Scientist: The target is an archaeal ATP-cone domain-containing protein: MEVKKRDGSTEVFMTEKVVVSAVKSGASPEVAREIASSLSARTEKTMESSEIREYVLTELRSKGAASAADSWESYDREHKKRS

The starting minibinder is: SSEKKEEVTKKVEELVEKLKSTEPGKIDETFEEATDKLIELAKKIKPKEVSFILIETIAKSMPGPLDDDDDDMFNSPKETALILLLRQFQKLIQ

Backbone model:
Amino acid sequence: MEVKKRDGSTEVFMTEKVVVSAVKSGASPEVAREIASSLSARTEKTMESSEIREYVLTELRSKGAASAADSWESYDREHKKRS
Amino acid sequence: SSEKKEEVTKKVEELVEKLKSTEPGKIDETFEEATDKLIELAKKIKPKEVSFILIETIAKSMPGPLDDDDDDMFNSPKETALILLLRQFQKLIQ
């Protein structure tokens, strides 16, 4: 699977980025690996980075890690406004 | 044991910090050293435990999670090297 960015470029999807990002936000490594694994099982050839983000945030909430999803969203608001 | 896990954690922190502080021209050499050290640590505790410690350590070193507009948290050669180190180590212990 490839990730399509807003500038139109693509890159090879790395599940490790999802795992690290979820743990950074406060999820356990176990939950983070579950989410990354479910994402890798999807059949889409390409996903937008925003689609990946929304998928991961939704999965964090459904798997009992809502505080991690909140932390991730708060980080986005802070850094989007400052850029 | 928890003493061994704590010792492993300190060593993983050291190798991550070294890779982060390494000059671009020496990243490949430091990457190889870090891989060798991770394999040695996987002899002291379960390899899966080493991988979890590595994930947590990399996460602490990042400024933030993945962004839909922005992948600069993973665009630097140093941060890309950390993600690749995790990938390589996980493949080696499977």

Colleague: Every structure and binding outcome here comes from computation rather than experiment.

Scientist: Would L66G be a step backward for this binder?

Colleague: No, the prediction is more like standing still, so the starting design remains our reference, the best so far. Leu66, in the binder's loop, rests against target Trp72, and its backbone hydrogen-bonds to target Ser21 and Trp72. Glycine only grazes them, and the contacts don't explain why that is tolerated.

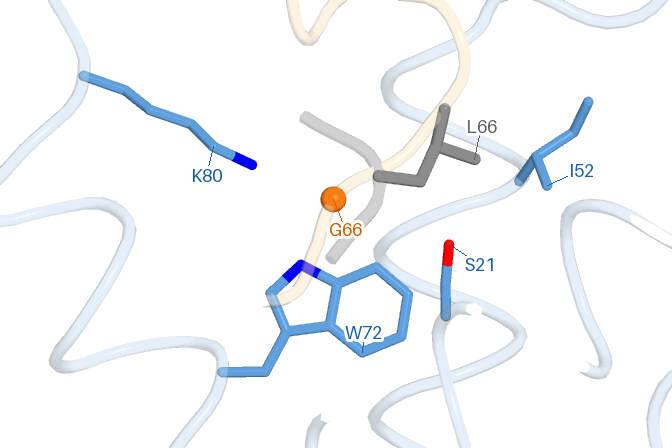
L66G near target Ser21 and Trp72, with the old side chain gray, the new residue orange and target residues blue. Here and below, any dashes link polar atoms that lie close in one sampled model; the text counts only contacts that most of the models share.

Scientist: Does R87Y sacrifice binding strength?

Colleague: No, predicted strength is preserved, and the reference stays. Arg87, on binder helix 4, touches target Met14 and forms a salt bridge with target Glu16. Tyrosine keeps only the packing against Glu16, suggesting the bridge is dispensable.

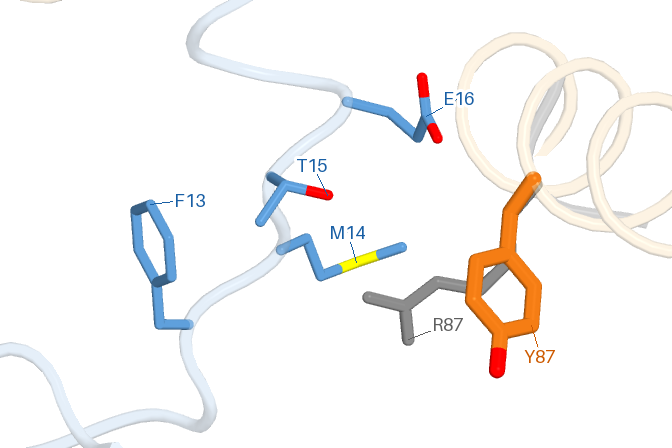
R87Y beside target Met14 and Glu16.

Scientist: How would you characterise the impact of G64V on the bound state?

Colleague: Its modelled stability is essentially unaltered, so we keep glycine. Valine gives the loop firmer contact with target Tyr75, but binder Asp68 loses contact with target Arg53.

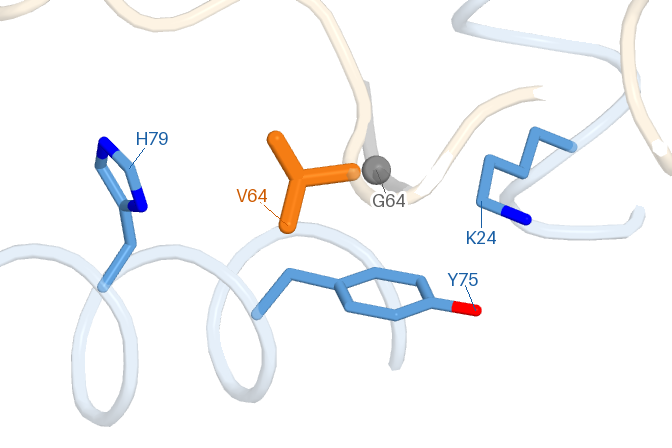
G64V near target Lys24 and Tyr75.

Scientist: If A59I/D67E/Q90R went into the binder, would the complex be more or less stable?

Colleague: Far less stable, by prediction. No reliable binding arrangement emerges, so there are no new contacts to read. Ala59, on binder helix 3, normally sits against target Val23 and Lys24. Isoleucine may crowd them, but this step cannot separate the mutations.

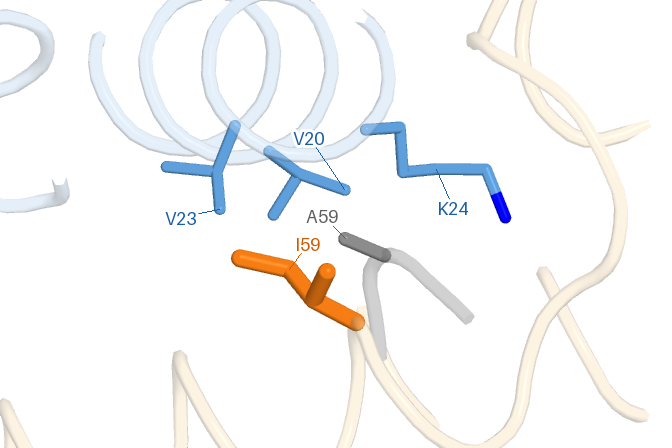
A59I with target Val20, Val23 and Lys24.

Scientist: Tell me whether I58F/P65K/D67A affects how the binder binds.

Colleague: It seems to: predicted binding weakens greatly. Phenylalanine keeps Ile58's contact with target Val20. However, Pro65 lies against target Ser21, Trp72 and Tyr75, whereas lysine retains only Tyr75, and alanine removes Asp67's salt bridge to target Lys80. A poorly seated loop is a plausible cause.

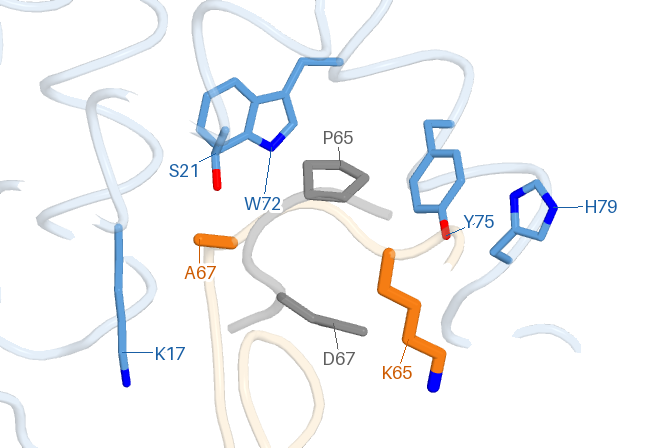
P65K/D67A near target Ser21, Trp72 and Tyr75, with the old binder overlaid on the new pose.

Scientist: Would F52D be a step backward?

Colleague: No, a predicted step forward, and it becomes the reference. Phe52, on binder helix 3, lies across target Pro29, Glu30 and Arg33. Aspartate keeps the Pro29 contact and forms a salt bridge with Arg33. A complementary charge apparently suits this polar patch better than an aromatic ring.

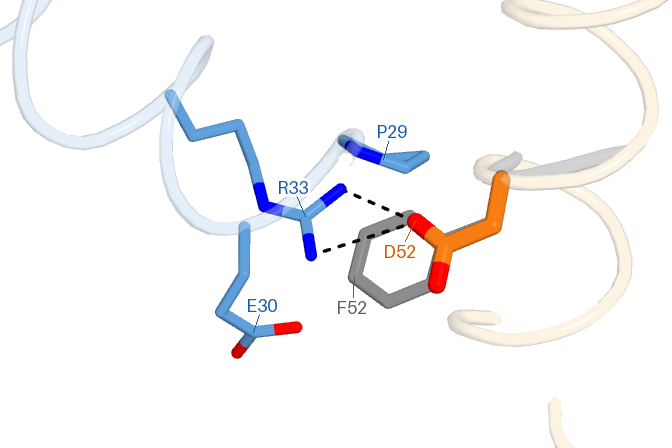
F52D beside target Pro29, Glu30 and Arg33.

Scientist: Does D67V/D69N sacrifice binding strength?

Colleague: No, computed strength improves, and both mutations join the reference. Asp67, by now paired with target Arg82, gives way to a valine nestled among target Lys17, Val18, Ile52, Arg53 and Trp72, its backbone hydrogen-bonded to target Ser21. Position 69 trades a salt bridge with target Arg6 for contact with target Lys80. Burying valine in a partly hydrophobic pocket probably helps, though neither mutation is tested alone.

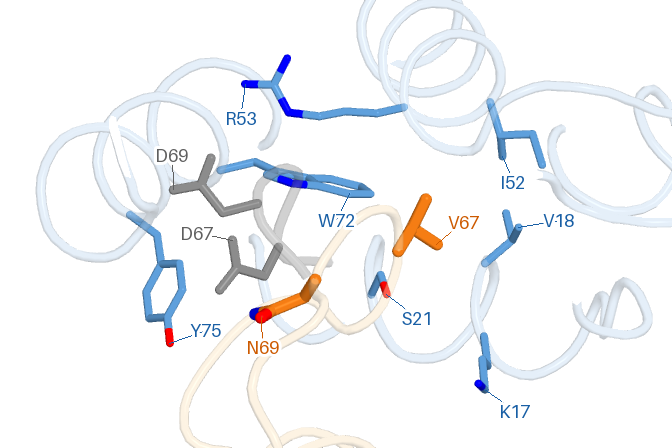
D67V/D69N with target Val18, Ser21, Ile52 and Trp72, the old binder overlaid on the new pose.

Scientist: What is the impact of D71E/N75W/R87A on the bound state?

Colleague: The modelled bound state is destabilised. Position 71 stays clear of the target, tryptophan leans on target Lys17, and alanine loses the target Met14 contact and Glu16 salt bridge. Tyrosine lost those harmlessly, so binder Val67 slipping from target Lys17 and Val18 may matter more.

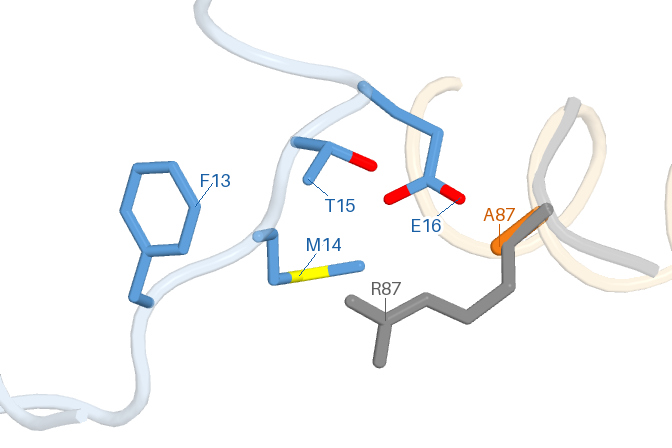
R87A beside target Met14 and Glu16.

Scientist: With P63I/P65V, would the complex be more or less stable?

Colleague: Less stable, the prediction says. Position 63 remains peripheral, but Val65 abandons proline's contacts with target Ser21, Trp72 and Tyr75, and binder Val67 loses its hydrogen bond to Ser21. Proline restricts backbone motion, so these prolines may help shape the loop.

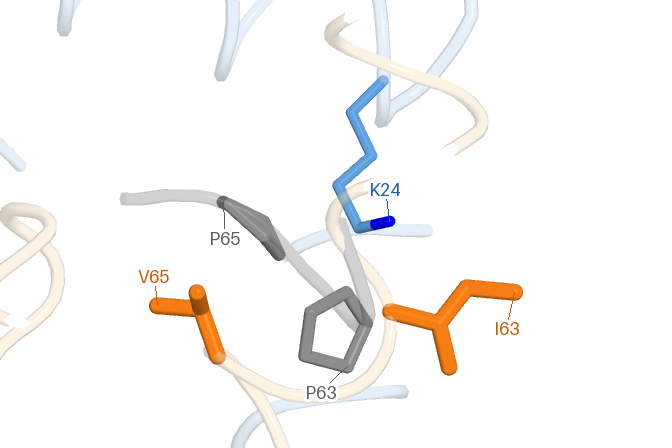
P63I/P65V near target Lys24, with the old binder overlaid on the new pose.

Scientist: Tell me whether E56L/L66N affects binding.

Colleague: It seems to: computed binding weakens. Position 56 shifts from target Pro29 to Val23. In this reference, Leu66 covers target Lys17 and Val20, whereas asparagine keeps only the backbone bond to target Ser21. Neighbouring binder Val67 also loses part of its hold.

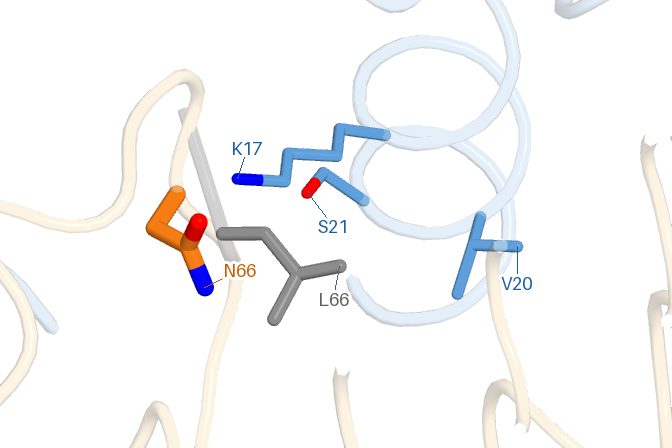
L66N with target Lys17, Val20 and Ser21.

Scientist: Would N75H set the binder back?

Colleague: No, it is predicted to stand still, and the reference is unchanged. Both residues merely brush target Lys17 from the loop. Binder Val67 and Leu84 lose contact with target Lys17 and Met14 respectively, at no evident cost.

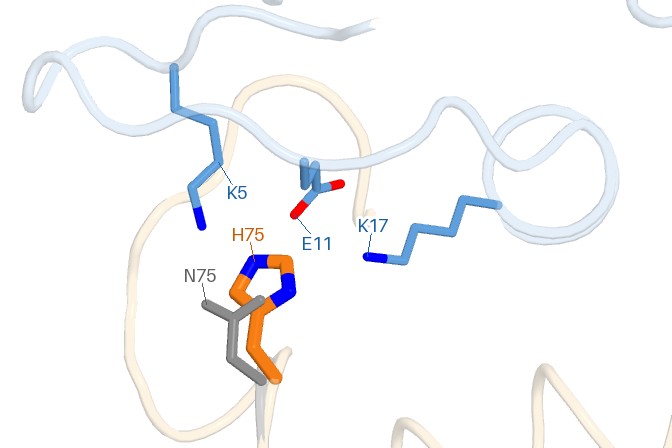
N75H near target Lys5, Glu11 and Lys17.

Scientist: Does F74Y/L86K/R87K sacrifice binding strength?

Colleague: Yes, predicted strength is sacrificed. Position 74 hardly engages the target either way. Both lysines on helix 4 touch target Glu16 without forming a salt bridge, and position 87 leaves target Met14. Nearby opposite charges need not pair, though the contacts don't single out a culprit.

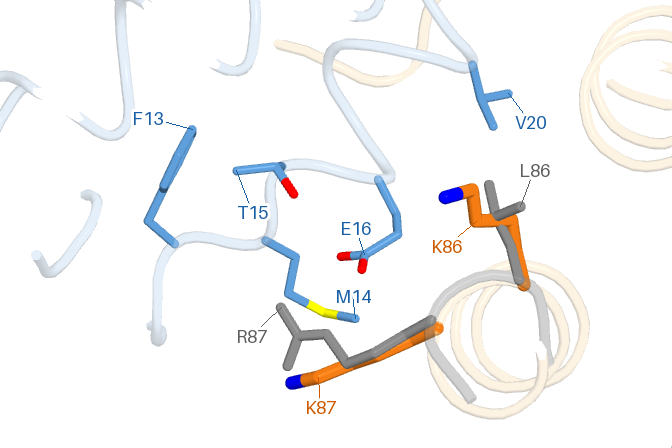
L86K/R87K beside target Met14, Glu16 and Val20.

Scientist: How would you characterise the impact of L66Q?

Colleague: The computed bound state is destabilised. Like asparagine, glutamine keeps the backbone bond to target Ser21 but leaves target Lys17 and Val20, while binder Val67 loses target Lys17, Val18 and Ser21. Leucine may brace that valine, which would fit glycine being tolerated before the valine arrived.

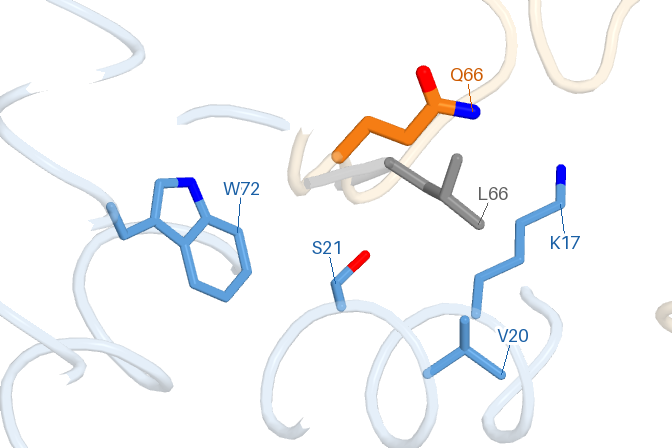
L66Q with target Lys17, Val20, Ser21 and Trp72.

Scientist: If I55V/P65R/V67M went in, would the complex be more or less stable?

Colleague: It is expected to be less stable. Position 55 still meets target Val19 and Val23. Arg65 keeps target Trp72 and Tyr75 and adds a hydrogen bond to target Ser25. Methionine, though, touches only target Val3 and Ile52, so its longer chain may fit valine's pocket poorly.

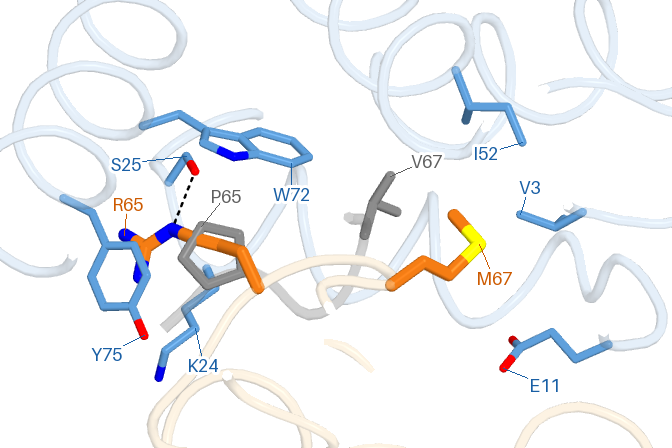
P65R/V67M with target Val3, Ser25, Ile52 and Trp72.

Scientist: Tell me whether A59M/G64A/V67A affects binding.

Colleague: It seems to: predicted binding weakens sharply, and the binder cannot be placed with confidence. Methionine may crowd target Val23 and Lys24 while alanine underfills the pocket at position 67, but that is inference from the old contacts alone.

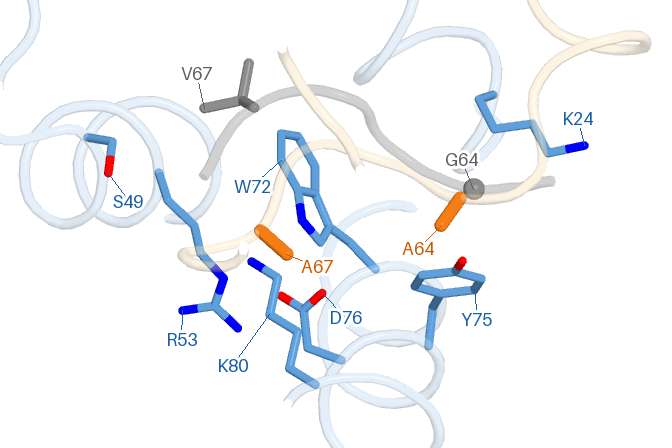
G64A/V67A near target Lys24, Arg53 and Trp72, with the variant overlaid on the earlier design's pose.

Scientist: Would D68P be a step backward?

Colleague: Yes, modelled binding worsens. The loop's Asp68 forms salt bridges with target Arg6 and Lys80 and a hydrogen bond with target Ser49. Proline's uncharged ring touches only target Val3, and binder Pro65 and Val67 also lose contacts. That polar network probably anchors the loop.

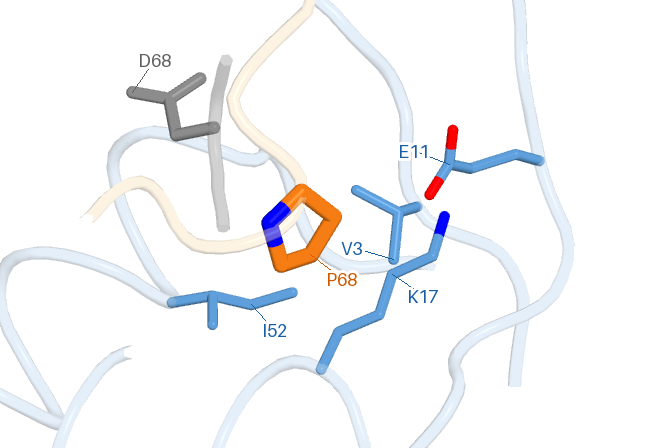
D68P near target Val3, Lys17 and Ile52, with the old binder overlaid on the new pose.

Scientist: Does S51R/F74I/E79V sacrifice binding strength?

Colleague: No, predicted strength improves, making this the reference. Arg51, on helix 3, newly lies against target Arg33 despite their like charges, while Ile74 and Val79 make no lasting target contact. Binder Asn69 and Asn75 gain hydrogen bonds to target Tyr75 and Lys5 respectively. The benefit may be indirect, as the contacts don't clearly explain it.

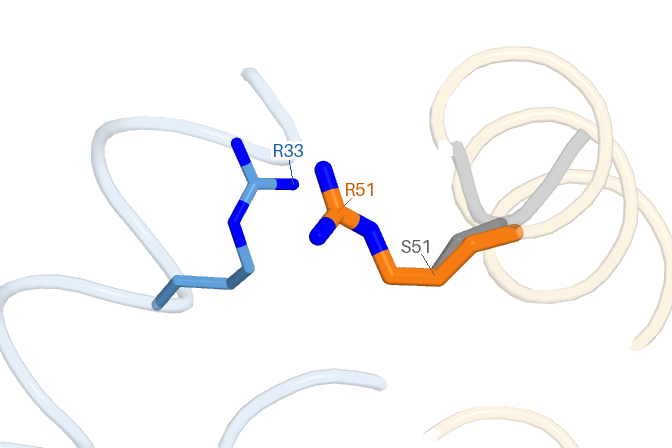
S51R beside target Arg33.

Scientist: What does A59L do to the bound state?

Colleague: It is strongly destabilised in the prediction. Leucine keeps alanine's contacts with target Val23 and Lys24 and adds target Val20, but binder Asp52 and Glu56 leave target Pro29, and binder Ile55 leaves target Val19. Extra bulk probably levers helix 3 away, consistent with the steps containing isoleucine or methionine here.

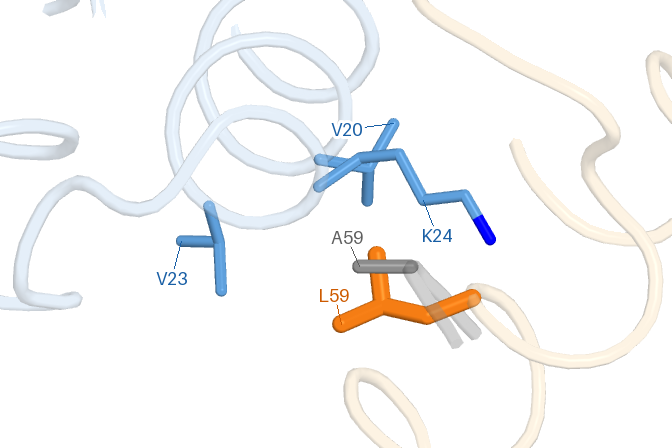
A59L with target Val20, Val23 and Lys24.

Scientist: Which design comes out best overall?

Colleague: The one carrying S51R/F52D/D67V/D69N/F74I/E79V. It has a confidently modelled interface and is predicted to bind far better than the start.

Its sequence is: SSEKKEEVTKKVEELVEKLKSTEPGKIDETFEEATDKLIELAKKIKPKEVRDILIETIAKSMPGPLVDNDDDMINSPKVTALILLLRQFQKLIQ

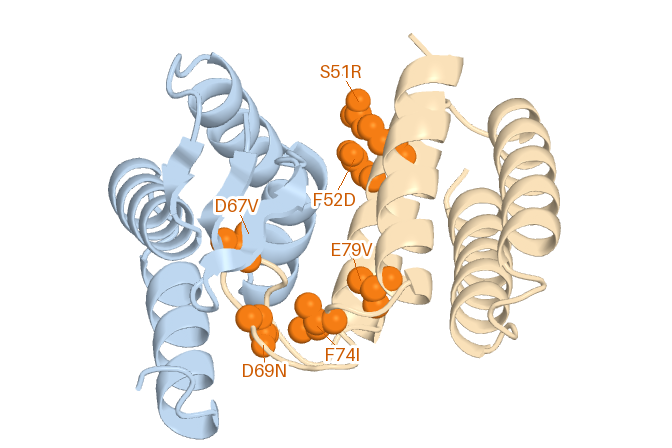
The final complex, with the target pale blue, the binder pale orange and side chains that differ from the start as orange spheres.

Scientist: So what does this target want from a binder?

Colleague: The predictions favor a closely fitted loop supported by two helices. In the loop, that means Pro65 against target Trp72 and Tyr75, hydrophobic Leu66 over target Lys17 and Val20, compact Val67 among target Val18, Ile52 and Trp72, and acidic Asp68 facing target Arg6 and Ser49.

On helix 3, they favor Asp52 opposite target Arg33, nonpolar Ile55 and Ile58 over target Val19, Val20 and Val23, and a small alanine at 59. On helix 4, Ile83, Leu84 and Leu86 cover the patch around target Met14 and Glu16, though none is tested alone, and position 87 accepts arginine or tyrosine.

They disfavor bulk at 59, polar amides at 66 beside Val67, and proline at 68. Replacing Pro65 or Val67 also looks risky, although that evidence comes only from combined mutations.